Target, a bacterial carrier domain-containing protein: MTSTEHEKTQRDEQARAAISELLARIAPGNDLDAIPPDADLRTELDLDSMDFLGFVVGLDDKVGVAVPEEDYPKLTTMRGAVEYVASHLPGPR

Starting binder, a nanobody: QVQLVESGGGLVQAGGSLRLSCAASGSISSIYLMGWYRQAPGKQRELVATITSGGKTLYADSVKGRFTISRDNAKNTVYLQMNSLKPEDTAVYYCRHKVLGEDEAVDYWGQGTQVTVSS

Modelled complex:
């Protein structure tokens, strides 16, 4: 595993942890690991638009990733959310 | 714990305006989302408008341009200004606040206020 692959894996793990922690608080009682990566999180977790906005706002608060409204569709799946957050994490210096 | 009290509903002719208020008491500093839902008879409850603690807003498409959500942090109150009302806006309107706890988010709901728009 190259250094670049190691760093990507660490960012992906950090992104997934933050997303999973927030979703577990927003929609408790769900097995997040059982959700297919491309399934619509709103349907799978029964999130309405206010719940989804809470998820997006929570990402900014938790990891500093501000999501503009035009990007919300990118975060409707676990795969999309992990990819988006991992690529937008404020860089370590 | 948070308690929500709605007011401002009533009967109004089409084209008219109403202003709904939702006053919150209790642990206000933990509230991160505030909003309004509505439910017409025989229909599912739907989101109308929401506002974040940072002031970001979201509206249902059916009310964009006609309804404005706002808040007054000093009064712990969220408002819904409803202009250009239509008979289709007739519903019970509910205030909802979300509180993000350590282990899980908690929802608080008001008792609802009736809005009736006559043609």
């Amino acid at each position: 595993m190259t250094s670049t692959e190691h760093e990507k894996t660490q960012r992906d793990e950090q992104a997934r942890a933050a997303i999973s922690e927030l979703l577990a608080r927003i929609a408790p009682g769900n097995d997040l690991d059982a959700i297919p990566p491309d399934a619509d999180l709103r349907t799978e977790l029964d999130l309405d638009s206010m719940d989804f906005l809470g998820f997006v706002v929570g990402l900014d608060d938790k990891v500093g990733v501000a999501v503009p409204e035009e990007d919300y569709p990118k975060l409707t799946t676990m795969r999309g959310a992990v990819e988006y957050v991992a690529s937008h994490l404020p860089g370590p210096r | 714990q948070v308690q929500l009290v709605e007011s401002g509903g009533g009967l109004v002719q089409a084209g008219g305006s109403l202003r709904l208020s939702c006053a919150a008491s209790g642990s206000i500093s933990s509230i991160y989302l505030m909003g309004w839902y509505r439910q017409a008879p025989g229909k599912q409850r739907e989101l109308v408008a929401t506002i974040t603690s940072g002031g970001k807003t979201l509206y249902a498409d059916s009310v964009k341009g006609r309804f404005t959500i706002s808040r007054d942090n000093a009064k712990n109150t969220v408002y819904l200004q409803m202009n250009s009302l239509k008979p289709e806006d007739t519903a019970v309107y509910y205030c909802r606040h979300k509180v993000l706890g350590e282990d899980e988010a908690v929802d608080y709901w008001g008792q609802g206020t009736q809005v009736t728009v006559s043609s």

Where on the target does the binder sit? It covers a helix carrying M50, L53, G54 and V57, with the acidic residues D48 and D51 close by, R25 and I26 to one side, and D61, V67, E69 and Y72 at the edges. The surface is therefore part greasy, part negatively charged. In carrier domains generally, a conserved serine bears the arm that holds the cargo.

How does the starting binder hold on? L33 (CDR1) rests on the target's M50, L53 and G54. R96 (CDR3) pairs its positive charge with D48 and D51, K98 (CDR3) does so with D51, and K56 (CDR2) hydrogen-bonds to Y72. Binder residues are numbered straight along the chain.

How far can the answers be trusted? Read every effect on binding as a prediction: the structures and the outcomes are computed, not measured.

## L33F

Problem: L33, in CDR1, lies against the target's M50, L53 and G54. Quick question: does L33F make the binder bind the target better?

Solution: No, it is predicted to bind worse. The replacement is not carried forward. F33 has no placement in the model firm enough to read contacts from. Phenylalanine is as greasy as leucine but bulkier and flat, so a poorer fit in the same space is a reasonable inference.

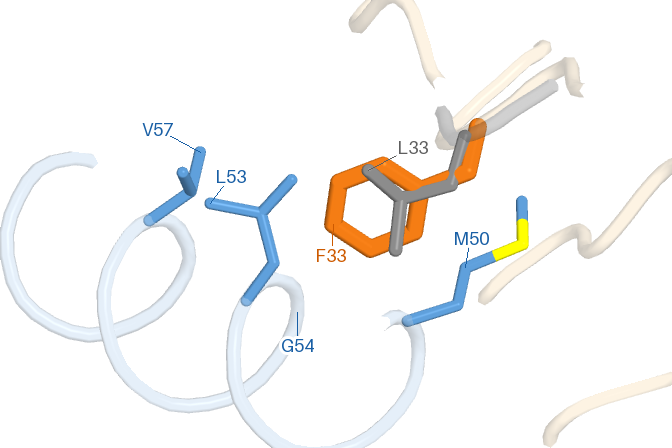
L33F, with the old side chain in gray, the new one in orange and the target's M50, L53, G54 and V57 in blue. In every panel, a dashed line is a polar contact in that particular model; the discussion ignores those that don't recur across predictions.

## I31V

Problem: I31, also in CDR1, has no steady contact with the target. What happens to binding of the target when the binder carries I31V?

Solution: Binding probably improves, so V31 joins the running best. V31 now touches the target's D61, while Y32 loses its contact with G54 and Y37 its contact with D48. Valine is one carbon smaller than isoleucine, and that slimmer shape may settle better at this edge, though the mixed contact changes do not prove it.

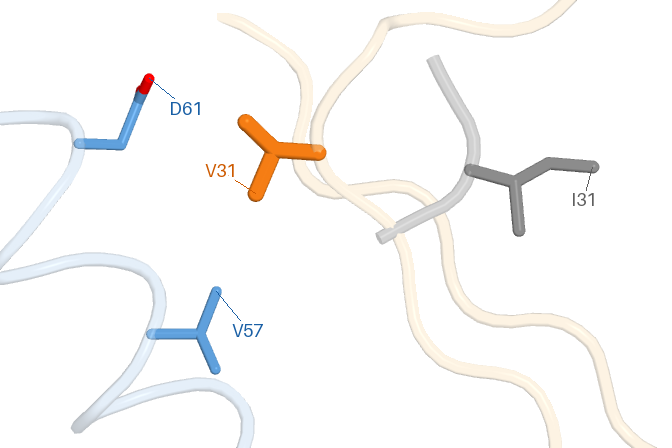
I31V, shown with the target's V57 and D61.

## L100D

Problem: L100, in CDR3, rests on the target's G54 in the running best, and the target's R25 is near. I need a binder at least as good as the running best. Does the L100D variant clear that bar?

Solution: No, it is predicted to fall short, and L100 stays. D100 does form a salt bridge with R25, but the leucine's contact with G54 is gone, as is L58's with L53. The likely reading is that one new charge pair does not repay the lost greasy contact.

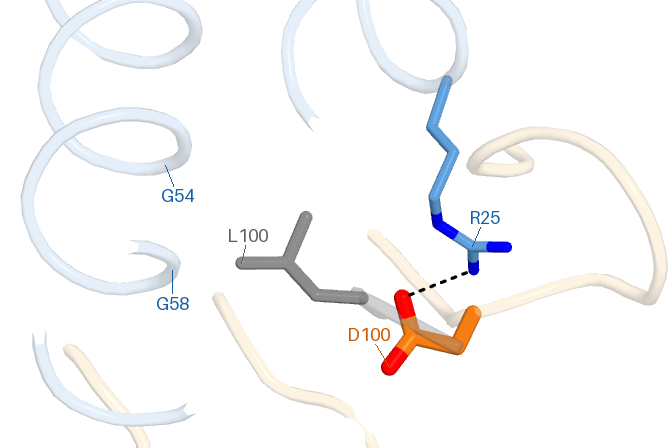
L100D, shown with the target's R25, G54 and G58.

## G35Y/K98N/G101Y

Problem: Three replacements come together. G35 (CDR1) only grazes the target's M50; K98 (CDR3) forms a salt bridge with D51; G101 (CDR3) hydrogen-bonds to R25 through its backbone. Does the G35Y/K98N/G101Y variant show enhanced affinity over the running best?

Solution: No, the predicted affinity is much diminished, and none of the three is kept. The model places none of the new residues with confidence. Asparagine has no charge to offer D51, and two tyrosines add a great deal of bulk where glycines were. Either could hurt, but the variant cannot say which does.

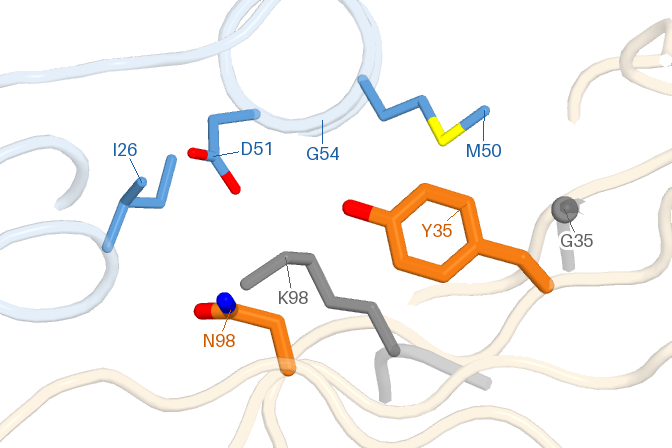
K98N and G35Y, shown with the target's I26, M50, D51 and G54.

## L33S

Problem: Position 33 again, where the leucine covers the target's M50, L53 and G54. Does L33S, a small polar replacement, make the binder bind better?

Solution: No, it is predicted to bind far worse, and L33 stays. S33 cannot be placed reliably. Serine is too short and too polar to replace leucine's greasy cover over M50 and L53, which probably accounts for the large drop.

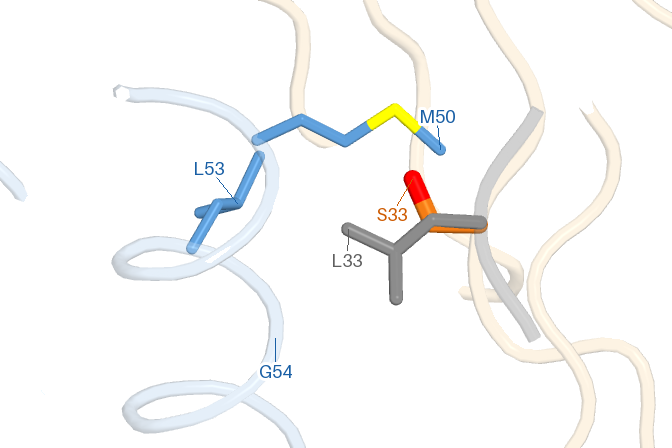
L33S, laid onto the earlier design's pose, with the target's M50, L53 and G54.

## S29G

Problem: S29, in CDR1, makes no steady contact with the target. What happens to binding when the binder carries S29G?

Solution: Binding probably improves, and G29 joins V31 in the running best. G29 touches nothing on the target either. Elsewhere Y37 regains its contact with D48, while T50 loses M50 and L58 loses L53. These contacts do not explain the gain. An effect on the shape of the loop is possible, but nothing here shows it.

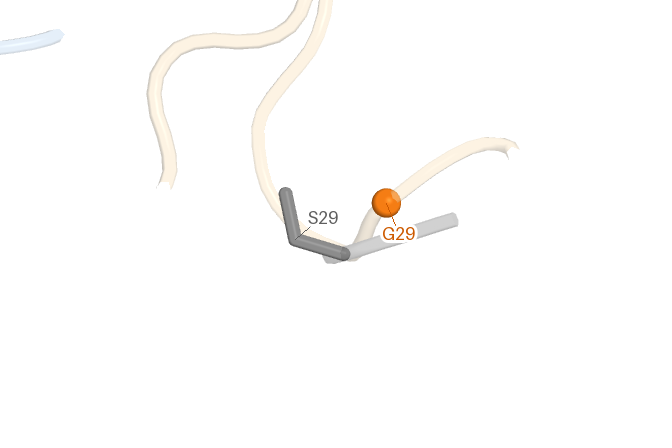
S29G, a site with no target residue close enough to be drawn.

## K98L/G101T/D103E

Problem: Three CDR3 replacements arrive at once. K98 pairs with the target's D51, while G101 and D103 only graze R25. I need a binder at least as good as the running best. Does the K98L/G101T/D103E variant clear that bar?

Solution: Yes, and it is predicted to surpass it, so all three are carried forward. L98 merely brushes M50, and the salt bridge with D51 is gone. T101 hydrogen-bonds to R25 through its backbone, and E103 still only grazes R25. Around them, T50 is back on M50, L58 is back on L53, and K56 again hydrogen-bonds to Y72; A105 loses its backbone bond with R25. The recovered CDR2 contacts may matter, but the credit cannot be divided among the three.

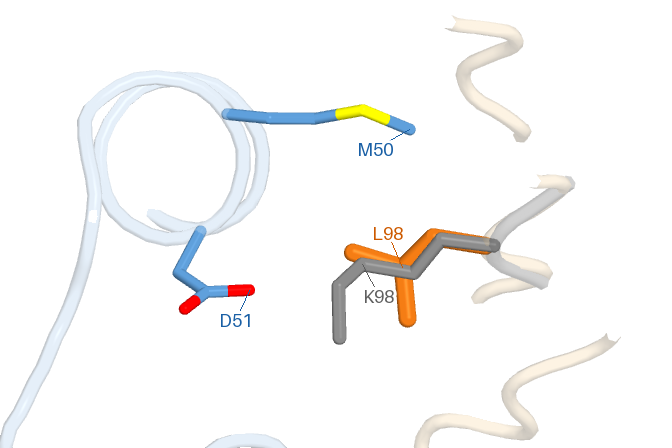
K98L, shown with the target's M50 and D51.

## A105Y

Problem: A105, in CDR3, sits against the target's I26. Does the A105Y variant show enhanced affinity over the running best?

Solution: No, it is predicted to be much weaker, and A105 stays. Y105 actually touches more, reaching both R25 and I26, yet L100 loses G54. That one lost contact hardly accounts for so large a drop. Tyrosine is far bulkier than alanine, so crowding is a plausible but unproven cause.

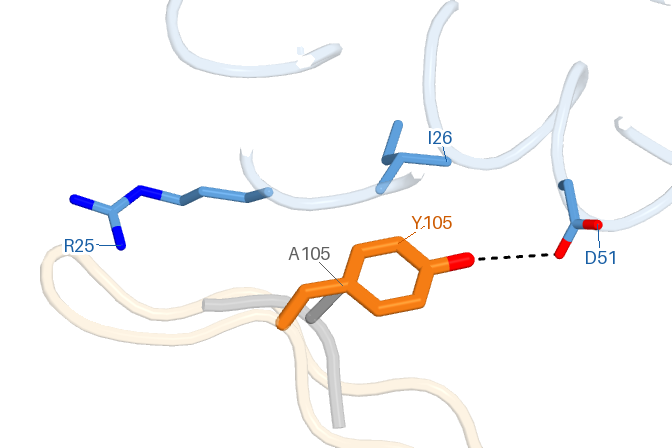
A105Y, shown with the target's R25, I26 and D51.

## R96K

Problem: R96, in CDR3, forms salt bridges with the target's D48 and D51 and lies against M50. Does R96K, which keeps the positive charge, make the binder bind better?

Solution: No, it is predicted to bind worse, and R96 stays. K96 keeps M50 and the bridge to D51 but loses the one to D48. K56 also lets go of Y72, although A105 regains a backbone bond with R25. Lysine has the charge without arginine's broad, flat head, which probably makes it harder to serve both aspartates.

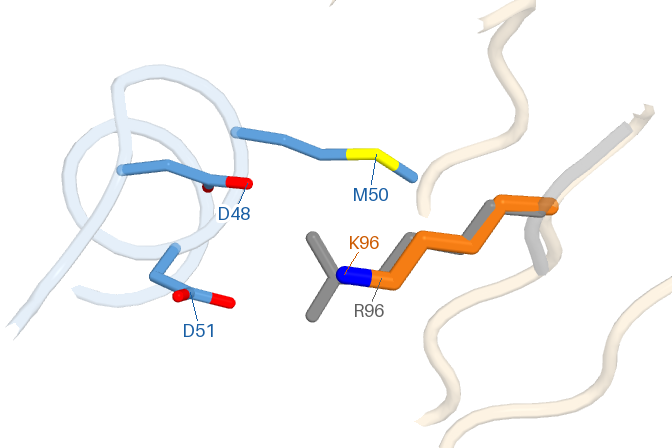
R96K, shown with the target's D48, M50 and D51.

## K56L/R96S/L98Y

Problem: K56 (CDR2) hydrogen-bonds to the target's Y72 and to the backbone of V67. R96 bridges D48 and D51, and L98 only brushes M50. What happens to binding when the binder carries K56L/R96S/L98Y?

Solution: Binding probably deteriorates badly, and nothing is carried forward. Y98 does well on paper, touching M50, D51 and G54 and hydrogen-bonding to D51. But L56 reaches nothing, S96 only grazes M50, Y37 loses its bond to D48, and L47 comes away from S49 and M50. Two positive charges have left an acidic site, a likely cause, though the variant does not separate the three replacements.

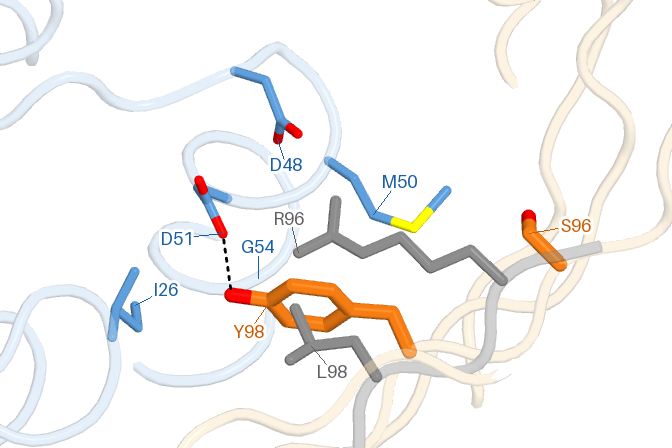
L98Y and R96S, shown with the target's I26, D48, M50, D51 and G54.

## R96S

Problem: Now R96S stands alone, against an arginine that bridges the target's D48 and D51 and covers M50. I need a binder at least as good as the running best. Does this variant clear that bar?

Solution: No, it is predicted to fall far short, and R96 stays. S96 has no dependable position in the model. Serine is short and uncharged, so it cannot answer the two aspartates. This single replacement is enough for a large predicted loss without any change at 56 or 98.

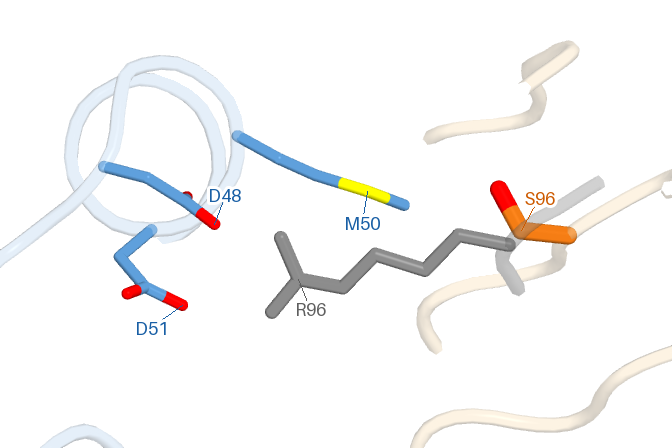
R96S, shown with the target's D48, M50 and D51.

## T52G

Problem: T52, in CDR2, touches the target's L53 and V57. Does the T52G variant show enhanced affinity over the running best?

Solution: No, predicted affinity is greatly diminished, and T52 stays. G52 has no side chain to lay on L53 or V57, and both contacts vanish. K56 also loses its bond to Y72. The missing side chain is the simplest explanation.

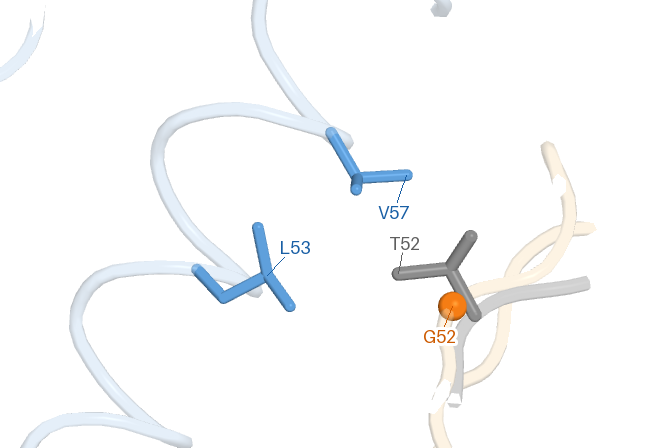
T52G, shown with the target's L53 and V57.

## V31I/T52I/L58E

Problem: V31 touches the target's D61, T52 touches L53 and V57, and L58 (CDR2) touches L53. Does V31I/T52I/L58E make the binder bind better?

Solution: No, it is predicted to bind worse, and all three are dropped. I31 keeps D61, and I52 keeps L53 but not V57. E58 sits near the target's E69, negative beside negative, while K56 trades Y72 for a salt bridge with E69. That repulsion is a fair suspect, but the three replacements are not tested apart.

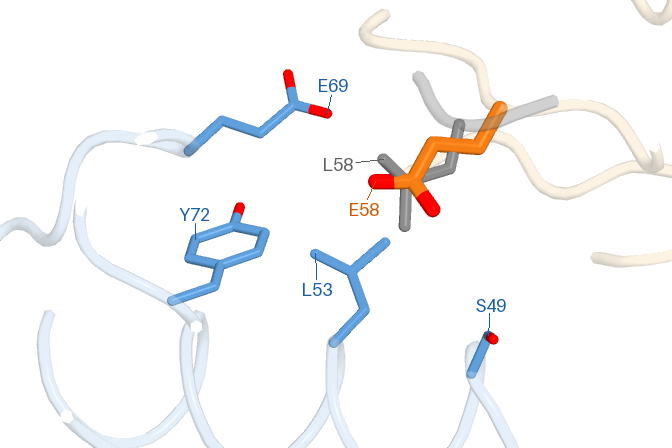
L58E, shown with the target's S49, L53, E69 and Y72.

## L33E

Problem: Position 33 once more, with leucine on the target's M50, L53 and G54. What happens to binding when the binder carries L33E?

Solution: Binding probably deteriorates sharply, and L33 stays. E33 gets no trustworthy placement. A negative charge is poorly suited to the greasy M50 and L53, which likely explains the loss.

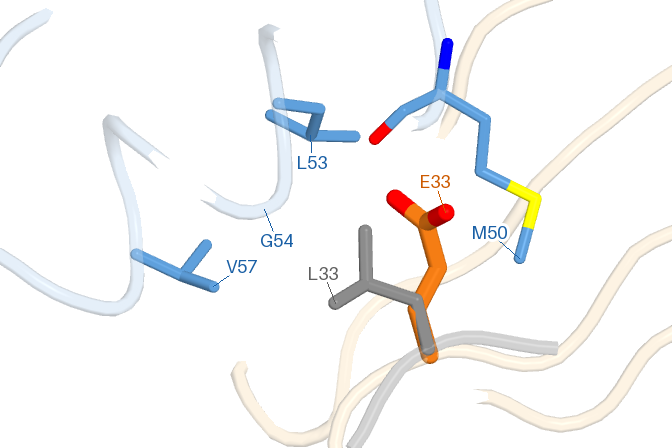
L33E, laid onto the earlier design's pose, with the target's M50, L53, G54 and V57.

## Y32N/T101G/E103D

Problem: Y32 (CDR1) has no steady contact, T101 hydrogen-bonds to the target's R25 through its backbone, and E103 only grazes R25. I need a binder at least as good as the running best. Does the Y32N/T101G/E103D variant clear that bar?

Solution: Yes, it is predicted to match it, but without a gain the running best is unchanged. N32 still touches nothing, G101 keeps the backbone bond, and D103 still grazes R25; only L58 loses L53. A backbone bond needs no particular side chain, which fits the level result.

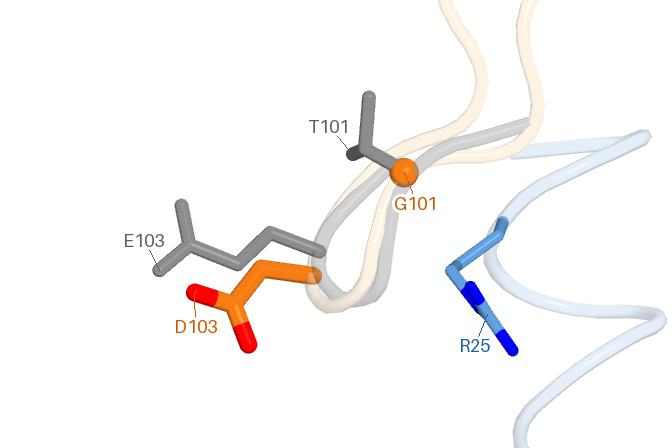
T101G and E103D, shown with the target's R25.

## R96Y

Problem: R96 bridges the target's D48 and D51 and covers M50. Does the R96Y variant show enhanced affinity over the running best?

Solution: No, it is predicted to be far weaker, and R96 stays. Y96 cannot be placed with confidence. Tyrosine has size and an aromatic ring but no positive charge for the two aspartates, the probable reason for the loss.

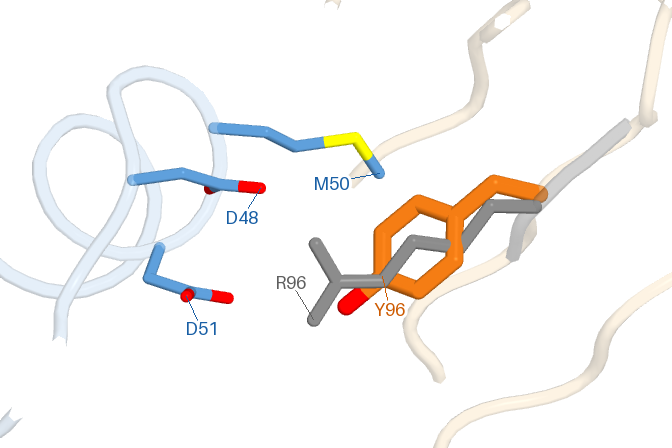
R96Y, laid onto the earlier design's pose, with the target's D48, M50 and D51.

## The overall best

Which design comes out on top? The one carrying S29G/I31V/K98L/G101T/D103E, predicted to bind far better than the start, through an interface modelled with moderate confidence.

Final binder: QVQLVESGGGLVQAGGSLRLSCAASGSIGSVYLMGWYRQAPGKQRELVATITSGGKTLYADSVKGRFTISRDNAKNTVYLQMNSLKPEDTAVYYCRHLVLTEEEAVDYWGQGTQVTVSS

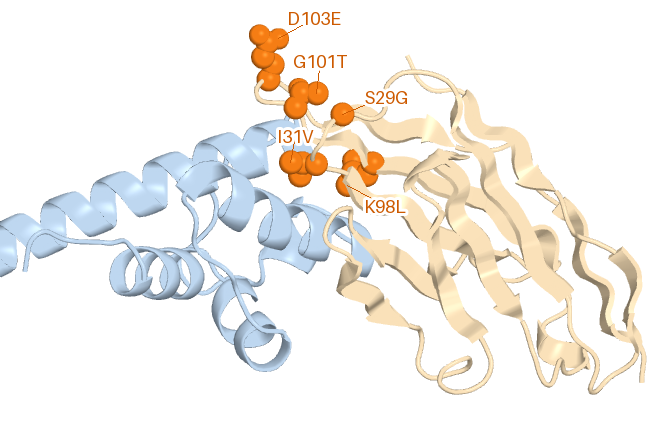
The whole final complex, with the target in pale blue, the binder in pale orange and the side chains that differ from the start as orange spheres.

## What this target wants from a binder

Which positions carry the interface? The predictions lean hardest on 33, 96 and 52. Position 33 favors leucine over M50, L53 and G54: phenylalanine loses ground, and serine and glutamate lose far more. Position 96 favors arginine, facing D48 and D51: lysine is the mildest loss, while uncharged serine and tyrosine cost much more. Position 52 favors threonine over bare glycine; isoleucine appears only in a losing group.

What suits the surroundings? A greasy residue at 100, a small one at 105 and valine at 31 are favored. Glycine at 29 helps for reasons the contacts do not show. K56 looks useful for its bonds to Y72 and V67, but is never tested alone. Leucine at 98 arrives in a winning group, so its own share is unknown, and 101 and 103 appear tolerant.

What should be avoided? Removing the positive charge at 96, putting polar or charged groups over M50 and L53, and adding bulk at 105. An acid at 58, near E69, is also suspect, though it is seen only in company. Finally, a new contact is no guarantee: D100 and Y105 both gain one, and both are predicted to lose.